The target is the transcriptional coactivator p15 (PC4) C-terminal domain-containing protein from Candidatus Desantisbacteria.

Target sequence: MDIVGKVELNDSSQCVFYVEEFKGKRFGSIRKFVESEAYSGPTKSGVVLSTDGIDELVVLLSGLLKQTGKMEDKEVGRVQVQDGKFIAVNITTYKEEQGLDIREYVDTEDYSGPTKKGVRLPVEAIKDSVGYLKTMKEKLVKA

Starting minibinder sequence: QEEKEFPLEEVINKIKSLDLSESDKNIIISSLNGYADAVDKRGNDKFTLAQLKQFFKDEGVEVEVKDGKLVLPYDKESIEDYIRKLKNQ

The two are predicted to dock like this:
């Protein structure tokens, strides 16, 4: 695991941007890590990214940085992963807190909608996230 | 027919009743809270059965409803394997 950057979520968790390898292939990940007395490490709350997926996320998030005024809730865009699966980028408000949600969605005959595979970041972290994604892409293409 | 919804707190309580360590329960609950944020566009902290089945998919936990109440059919080996995989990602 090659860590690119971290966004603090609360006293016991972080969203980590990193590069990893599985079965000889390298890919990017954005994933929630937790810290407690009994366990420190990753959770299933995260997404896996190809170099093309990273490029698309950078475009979507960079577009948010160009906005002036108050950040509005909206669907920002989608990154296609494969048939029946995409990553959606949303600005949403949950219990009066606005956040950036980056999450896997599926569309199958049994279920259509979000999955547990995703992260939610404070909107203040968008700028840092773009920088981390660009660094993640650079590390992947050099491999 | 009307689709039954299950409050987040009810699901948390069912997880807390599993024969697991407190740290393992907290890992599942942390993941569930993130999922609730994504699926609950109205802020009511409720799940449909389909959403709960999707949440537990890939871990071998079969979610059921008996007498109008949520049941997590307990298979200790499957739940322990799920937690091990979660910790080793």
């Amino acid at each position: 695991m090659d860590i690119v950057g971290k966004v603090e979520l609360n006293d016991s968790s972080q969203c980590v941007f990193y590069v990893e390898e599985f079965k000889g292939k390298r890919f990017g990940s954005i994933r929630k890590f937790v810290e407690s007395e009994a366990y420190s490490g990753p959770t299933k709350s995260g997404v896996v990214l190809s170099t093309d997926g990273i490029d698309e996320l950078v475009v979507l998030l960079s577009g948010l940085l160009k906005q002036t005024g108050k950040m509005e809730d909206k669907e920002v865009g989608r990154v296609q992963v494969q048939d029946g699966k995409f990553i959606a980028v949303n600005i949403t408000t949950y219990k009066e807190e606005q956040g950036l949600d980056i999450r896997e969605y599926v569309d199958t005959e049994d279920y259509s909608g979000p999955t547990k595979k995703g992260v939610r970041l404070p909107v203040e972290a968008i700028k840092d996230s773009v920088g981390y994604l660009k660094t993640m892409k650079e590390k992947l293409v050099k491999a | 027919q009307e689709e039954k919804e299950f409050p987040l707190e009810e699901v948390i309580n069912k997880i807390k009743s599993l024969d697991l360590s407190e740290s393992d329960k907290n890992i599942i609950i942390s993941s569930l809270n993130g999922y609730a944020d994504a699926v609950d566009k109205r802020g009511n902290d409720k799940f449909t059965l389909a959403q709960l089945k999707q949440f537990f998919k890939d871990e071998g936990v079969e979610v059921e409803v008996k007498d109008g109440k949520l049941v997590l059919p307990y298979d200790k080996e499957s739940i322990e394997d799920y937690i091990r995989k979660l910790k080793n990602q």

All structures and outcomes described here are computational predictions, not measurements.

## Variant 1: N26E

Binder Asn26 lies in helix 2 and has no assignable contacts, because the starting design lacks a reliable bound model. Incorporating N26E is predicted to boost affinity. Glu26 grazes target Ser36 and Tyr39, contacts too light to explain the gain. This variant becomes the parent, the best design so far and the basis for further substitutions.

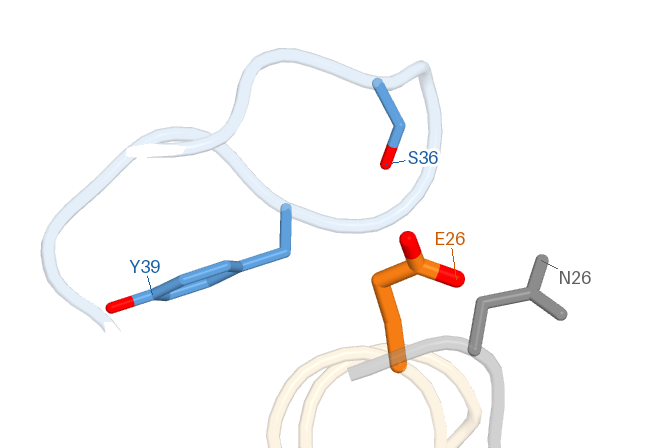
N26E near target Ser36 and Tyr39, with the old side chain gray, the new one orange and target residues blue. Only one of the repeated predictions is pictured each time, with dashes for its possible hydrogen bonds; the text goes by what most predictions agree on, which may be fewer bonds.

## Variant 2: S31D

Binder Ser31, in helix 2, rests against target Lys44 and hydrogen-bonds to its backbone. Computed against the parent, S31D is strongly positive for binding. Asp31 keeps those contacts and adds hydrogen bonds to target Thr43 and Ser45, including the Ser45 backbone. Binder Ser30 gains a backbone hydrogen bond to target Lys32, while binder Gln89 loses its bond to target Arg31. A carboxylate can accept several hydrogen bonds at once, which probably suits this loop. S31D is carried forward.

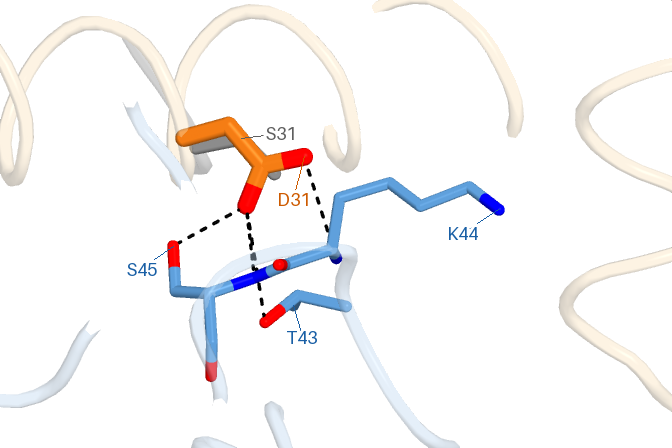
S31D with target Thr43, Lys44 and Ser45.

## Variant 3: F55L

Binder Phe55, in helix 3, packs against target Lys116 and hydrogen-bonds to it through the binder backbone. Predicted binding with F55L worsens sharply. Leu55 keeps both contacts, but binder Asp31 loses its bond to target Thr43. The flat ring may seat the helices better than a branched chain does. The parent is unchanged.

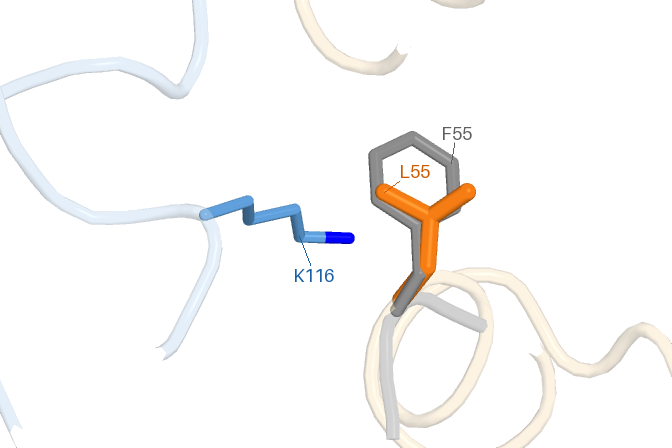
F55L with target Lys116.

## Variant 4: I27M + A36G

In binder helix 2, Ile27 packs against target Tyr39 and Ala36 brushes target Tyr94. With I27M + A36G, predicted affinity is greatly diminished. Met27 reaches target Thr43 as well as Tyr39, Gly36 still brushes Tyr94, and binder Glu26 now meets target Ala38. These contacts do not explain the loss. Glycine may destabilize the helix, but neither substitution is tested alone, and both are dropped.

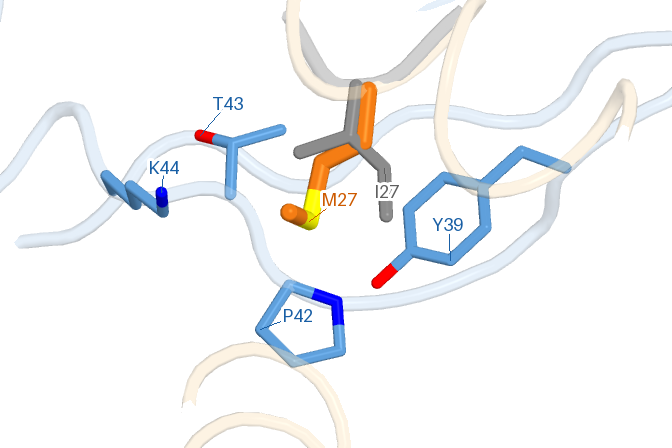
I27M with target Tyr39, Pro42, Thr43 and Lys44.

## Variant 5: S30D

Binder Ser30, in helix 2, hydrogen-bonds to target Lys32 through both side chain and backbone. With S30D, modelled binding suffers badly. Asp30 forms a salt bridge with Lys32, and binder Ala38, Gln51 and Asp58 gain contacts with target Pro114, Tyr111 and Lys117, respectively. However, binder Ser23 leaves target Tyr39, and binder Asp31 loses its Thr43 bond and Lys44 packing. The new salt bridge seems to come at the expense of the neighboring anchor, and Ser30 stays.

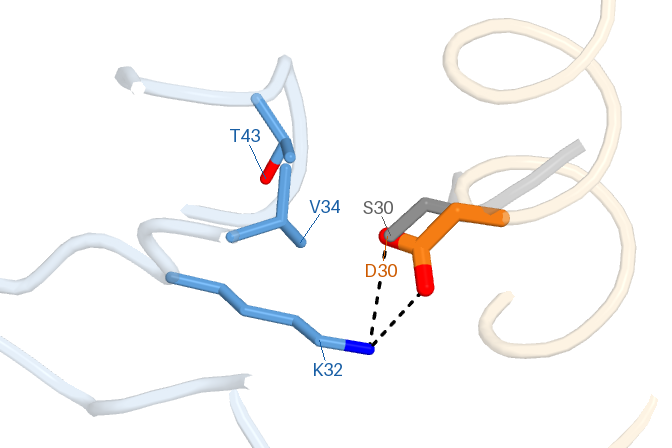
S30D with target Lys32, Val34 and Thr43.

## Variant 6: E26D + Y35R

In the parent's helix 2, Glu26 hydrogen-bonds to target Ser36, while Tyr35 hydrogen-bonds to target Tyr111 and packs against Thr115 and Lys116. According to the prediction, E26D + Y35R binds far worse than the parent. No reliable bound model remains. Aspartate may be too short to reach Ser36, or Lys116 may repel the arginine. Neither substitution is kept.

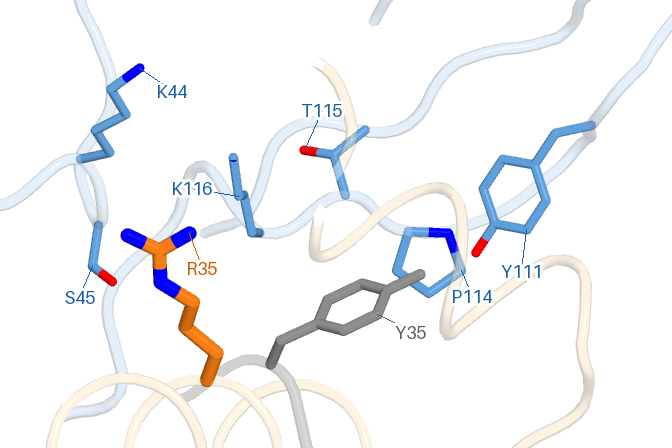
Y35R with target Tyr111, Pro114, Thr115 and Lys116.

## Variant 7: F55Y

F55Y adds a hydroxyl to the binder ring that lies against target Lys116. Incorporating it is expected to reduce affinity greatly, and the binder can no longer be placed with confidence. Together with F55L, this suggests a closely fitted site that needs phenylalanine's shape and cannot accommodate a polar tip. Phe55 stays.

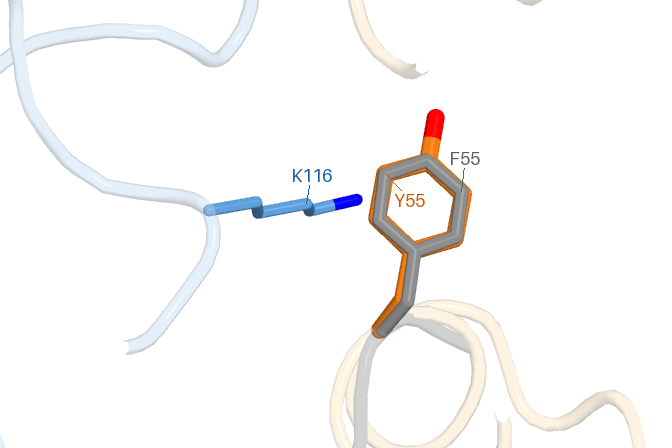
F55Y with target Lys116.

## Variant 8: Y35F + D37E

Binder Tyr35 hydrogen-bonds to target Tyr111 and packs against Thr115 and Lys116. Binder Asp37, also in helix 2, touches target Tyr94 and forms a salt bridge with Arg120. The computed outcome for Y35F + D37E is strongly positive for binding. Phe35 keeps the packing without the hydrogen bond, and Glu37 lies against Tyr94 and Arg120 without the salt bridge. A better nonpolar fit may outweigh the lost polar contacts, although the credit cannot be divided. This variant becomes the parent.

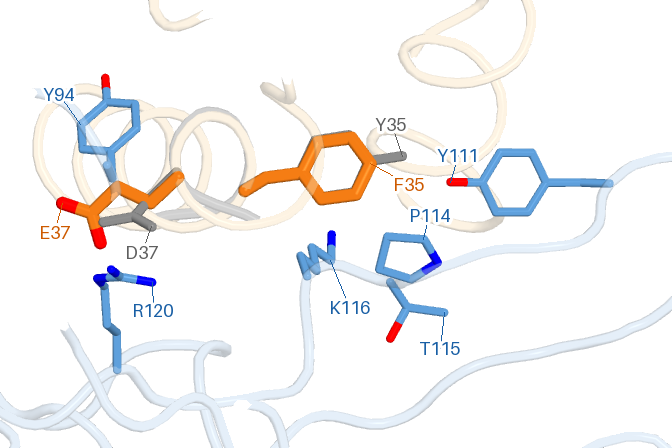
Y35F + D37E with target Tyr94, Tyr111, Pro114, Thr115, Lys116 and Arg120.

## Variant 9: D31E

Binder Asp31 hydrogen-bonds across the target loop from Thr43 to Ser45 and packs against Lys44. Predicted binding with D31E holds about level. Glu31 keeps only the hydrogen bond to the Lys44 backbone, but packs against Thr43 and Lys44 and forms a salt bridge with target Lys116. The new interactions apparently offset the lost ones. The parent retains Asp31.

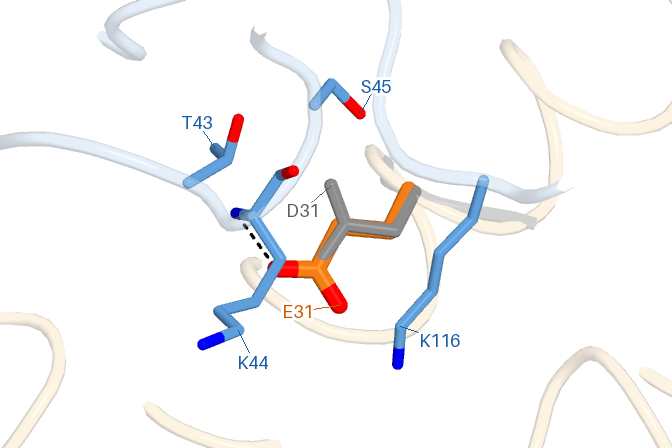
D31E with target Thr43, Lys44, Ser45 and Lys116.

## Variant 10: D45W + Q51F

Binder Asp45, in a loop, hydrogen-bonds to target Tyr94 and forms a salt bridge with Lys95. Binder Gln51, in helix 3, touches target Tyr111. With D45W + Q51F, predicted affinity falls far below the parent's. Phe51 still meets Tyr111, but Trp45 finds no lasting contact. Losing the acid's interactions is the likelier cause, though it is not isolated. Both substitutions are dropped.

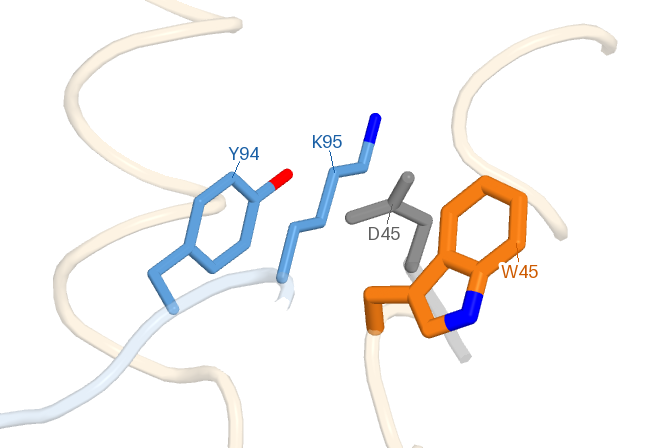
D45W with target Tyr94 and Lys95.

## Variant 11: S30D + F35E

Binder Ser30 hydrogen-bonds to target Lys32, and binder Phe35 packs against target Thr115 and Lys116. With S30D + F35E, modelled binding suffers severely, and no dependable pose emerges. S30D alone is already unfavorable in an earlier parent, so any added cost of replacing the ring with a charge is uncertain. The parent stands.

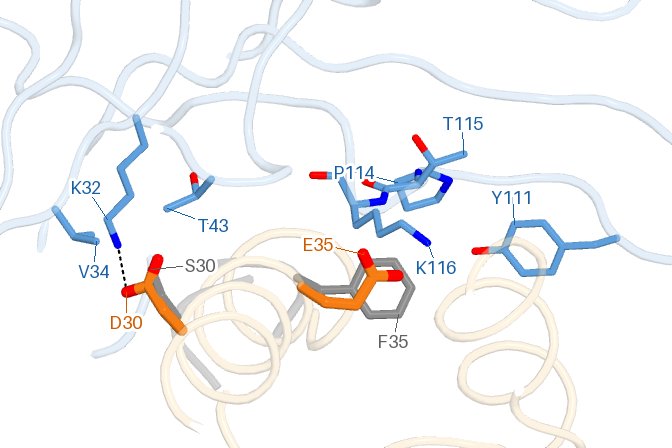
S30D + F35E with target Lys32, Val34, Thr43, Tyr111, Pro114, Thr115 and Lys116.

## Variant 12: D31S + K87R

Binder Asp31 grips target Thr43, Lys44 and Ser45, while binder Lys87, in helix 4, lies against target Tyr39. This variant is predicted to bind far worse than the parent. Arg87 preserves the Tyr39 contact, but Ser31 keeps only the bond to the Lys44 backbone, and binder Ser30 loses its backbone bond to target Lys32. This largely reverses variant 2, so the missing carboxylate is probably responsible. Neither substitution is kept.

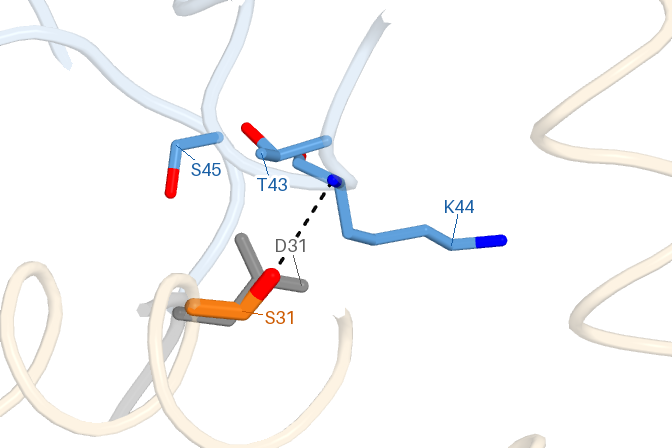
D31S with target Thr43, Lys44 and Ser45.

## Variant 13: F35Q

F35Q replaces the binder ring that packs against target Thr115 and Lys116. Incorporating it is predicted to reduce affinity. Gln35 still touches Thr115 and hydrogen-bonds to the backbone of target Pro114 and Lys116, but no longer packs against Lys116. The new bonds apparently do not replace the ring's broad nonpolar surface, and Phe35 stays.

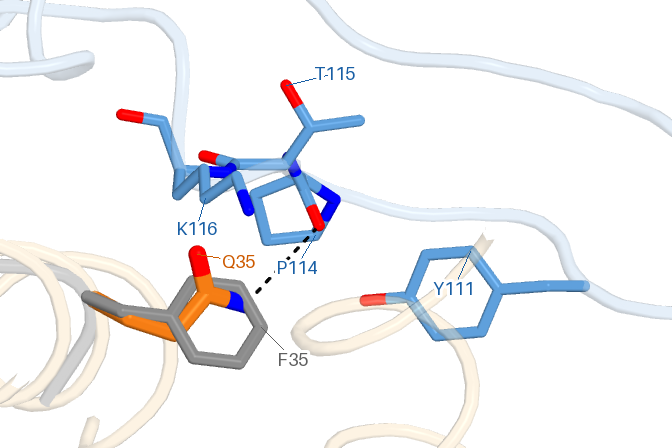
F35Q with target Tyr111, Pro114, Thr115 and Lys116.

## Variant 14: E26S + Q54Y

Binder Glu26 hydrogen-bonds to target Ser36, and binder Gln54, in helix 3, touches target Tyr111. Computed against the parent, E26S + Q54Y is negative for binding. Ser26 only grazes target Ala38 and Tyr39. Tyr54 spreads across target Val106, Tyr111 and Thr115, and binder Ala38 meets target Pro114. The lost Ser36 bond may outweigh the added packing, but the effects cannot be separated. The parent is unchanged.

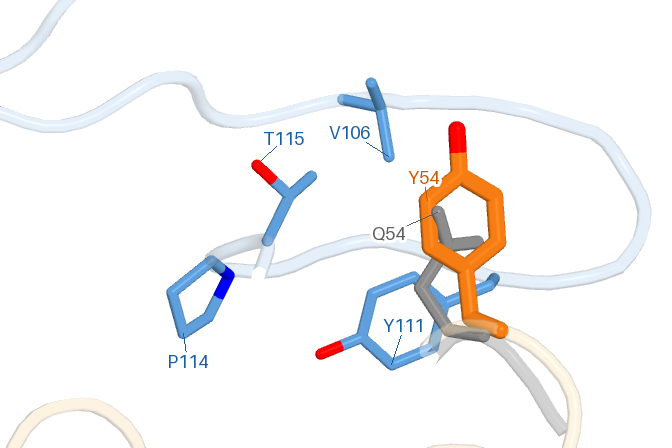
Q54Y with target Val106, Tyr111, Pro114 and Thr115.

## Variant 15: D40E

Binder Asp40, in a loop, rests against target Tyr94. Predicted binding with D40E worsens. Glu40 makes only slight contact with Tyr94. Binder Asp58 gains a salt bridge with target Lys117, but binder Phe35 and Lys87 lose their packing against target Lys116 and Tyr39, respectively. The longer side chain may shift the whole binder, and Asp40 stays.

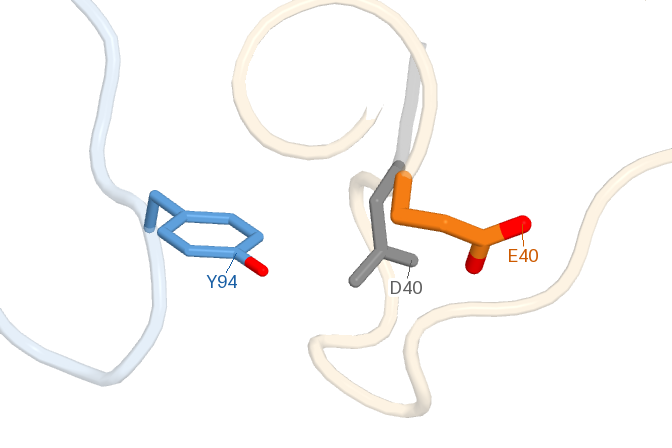
D40E with target Tyr94.

## Variant 16: E2L + I83F

Neither binder Glu2, in a loop, nor binder Ile83, in helix 4, makes lasting contact with the target. With E2L + I83F, predicted affinity improves over the parent. Leu2 still has no steady partner, Phe83 brushes target Lys44, and binder Ile27 gains packing against target Thr43. These small changes explain little, so the benefit may be indirect and cannot be assigned to either substitution. Both are carried forward.

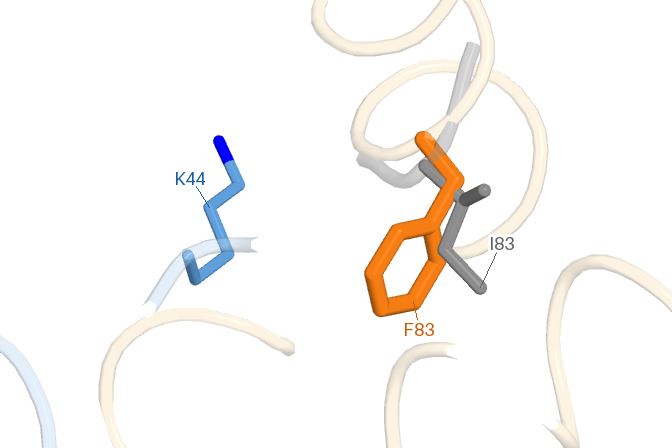
I83F with target Lys44.

## What the target wants

Variant 16 is the best design overall, carrying E2L + N26E + S31D + Y35F + D37E + I83F. It has a confidently modelled interface and is predicted to bind far better than the starting design.

Final sequence: QLEKEFPLEEVINKIKSLDLSESDKEIIISDLNGFAEAVDKRGNDKFTLAQLKQFFKDEGVEVEVKDGKLVLPYDKESIEDYFRKLKNQ

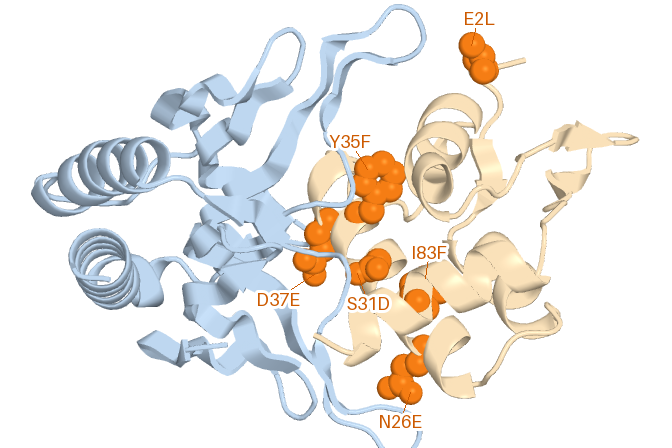
The final complex, with the target pale blue, the binder pale orange and side chains that differ from the start as orange spheres.

The predictions favor an interface centered on binder helix 2. Position 31 needs a carboxylate, aspartate or glutamate, facing the target loop from Thr43 to Ser45. Beside it, Ser30 hydrogen-bonds to target Lys32 and Glu26 to target Ser36. Binder Phe35 and Phe55 supply nonpolar rings against target Lys116, and binder Glu37 and the short Asp40 lie against target Tyr94.

Around this core, binder Asp45, Asp58 and Glu59 pair with target Lys95, Lys117 and Lys116, respectively. Binder Ser23, Ile27 and Lys87 cover target Tyr39, binder Tyr82 and Leu86 pack against target Lys44, and binder Ala38 and Val39 against target Pro114. None of these supporting positions is tested alone.

The predictions disfavor aspartate at binder position 30, serine at 31, glutamine at 35, glutamate at 40, and leucine or tyrosine at 55. Variants that shorten Glu26, put a charge at 35, introduce glycine at 36 or remove the acid at 45 also fare poorly, although each carries a second substitution. Overall, the models favor preserving the carboxylate anchor and ring packing over adding a salt bridge or hydrogen bond at their expense.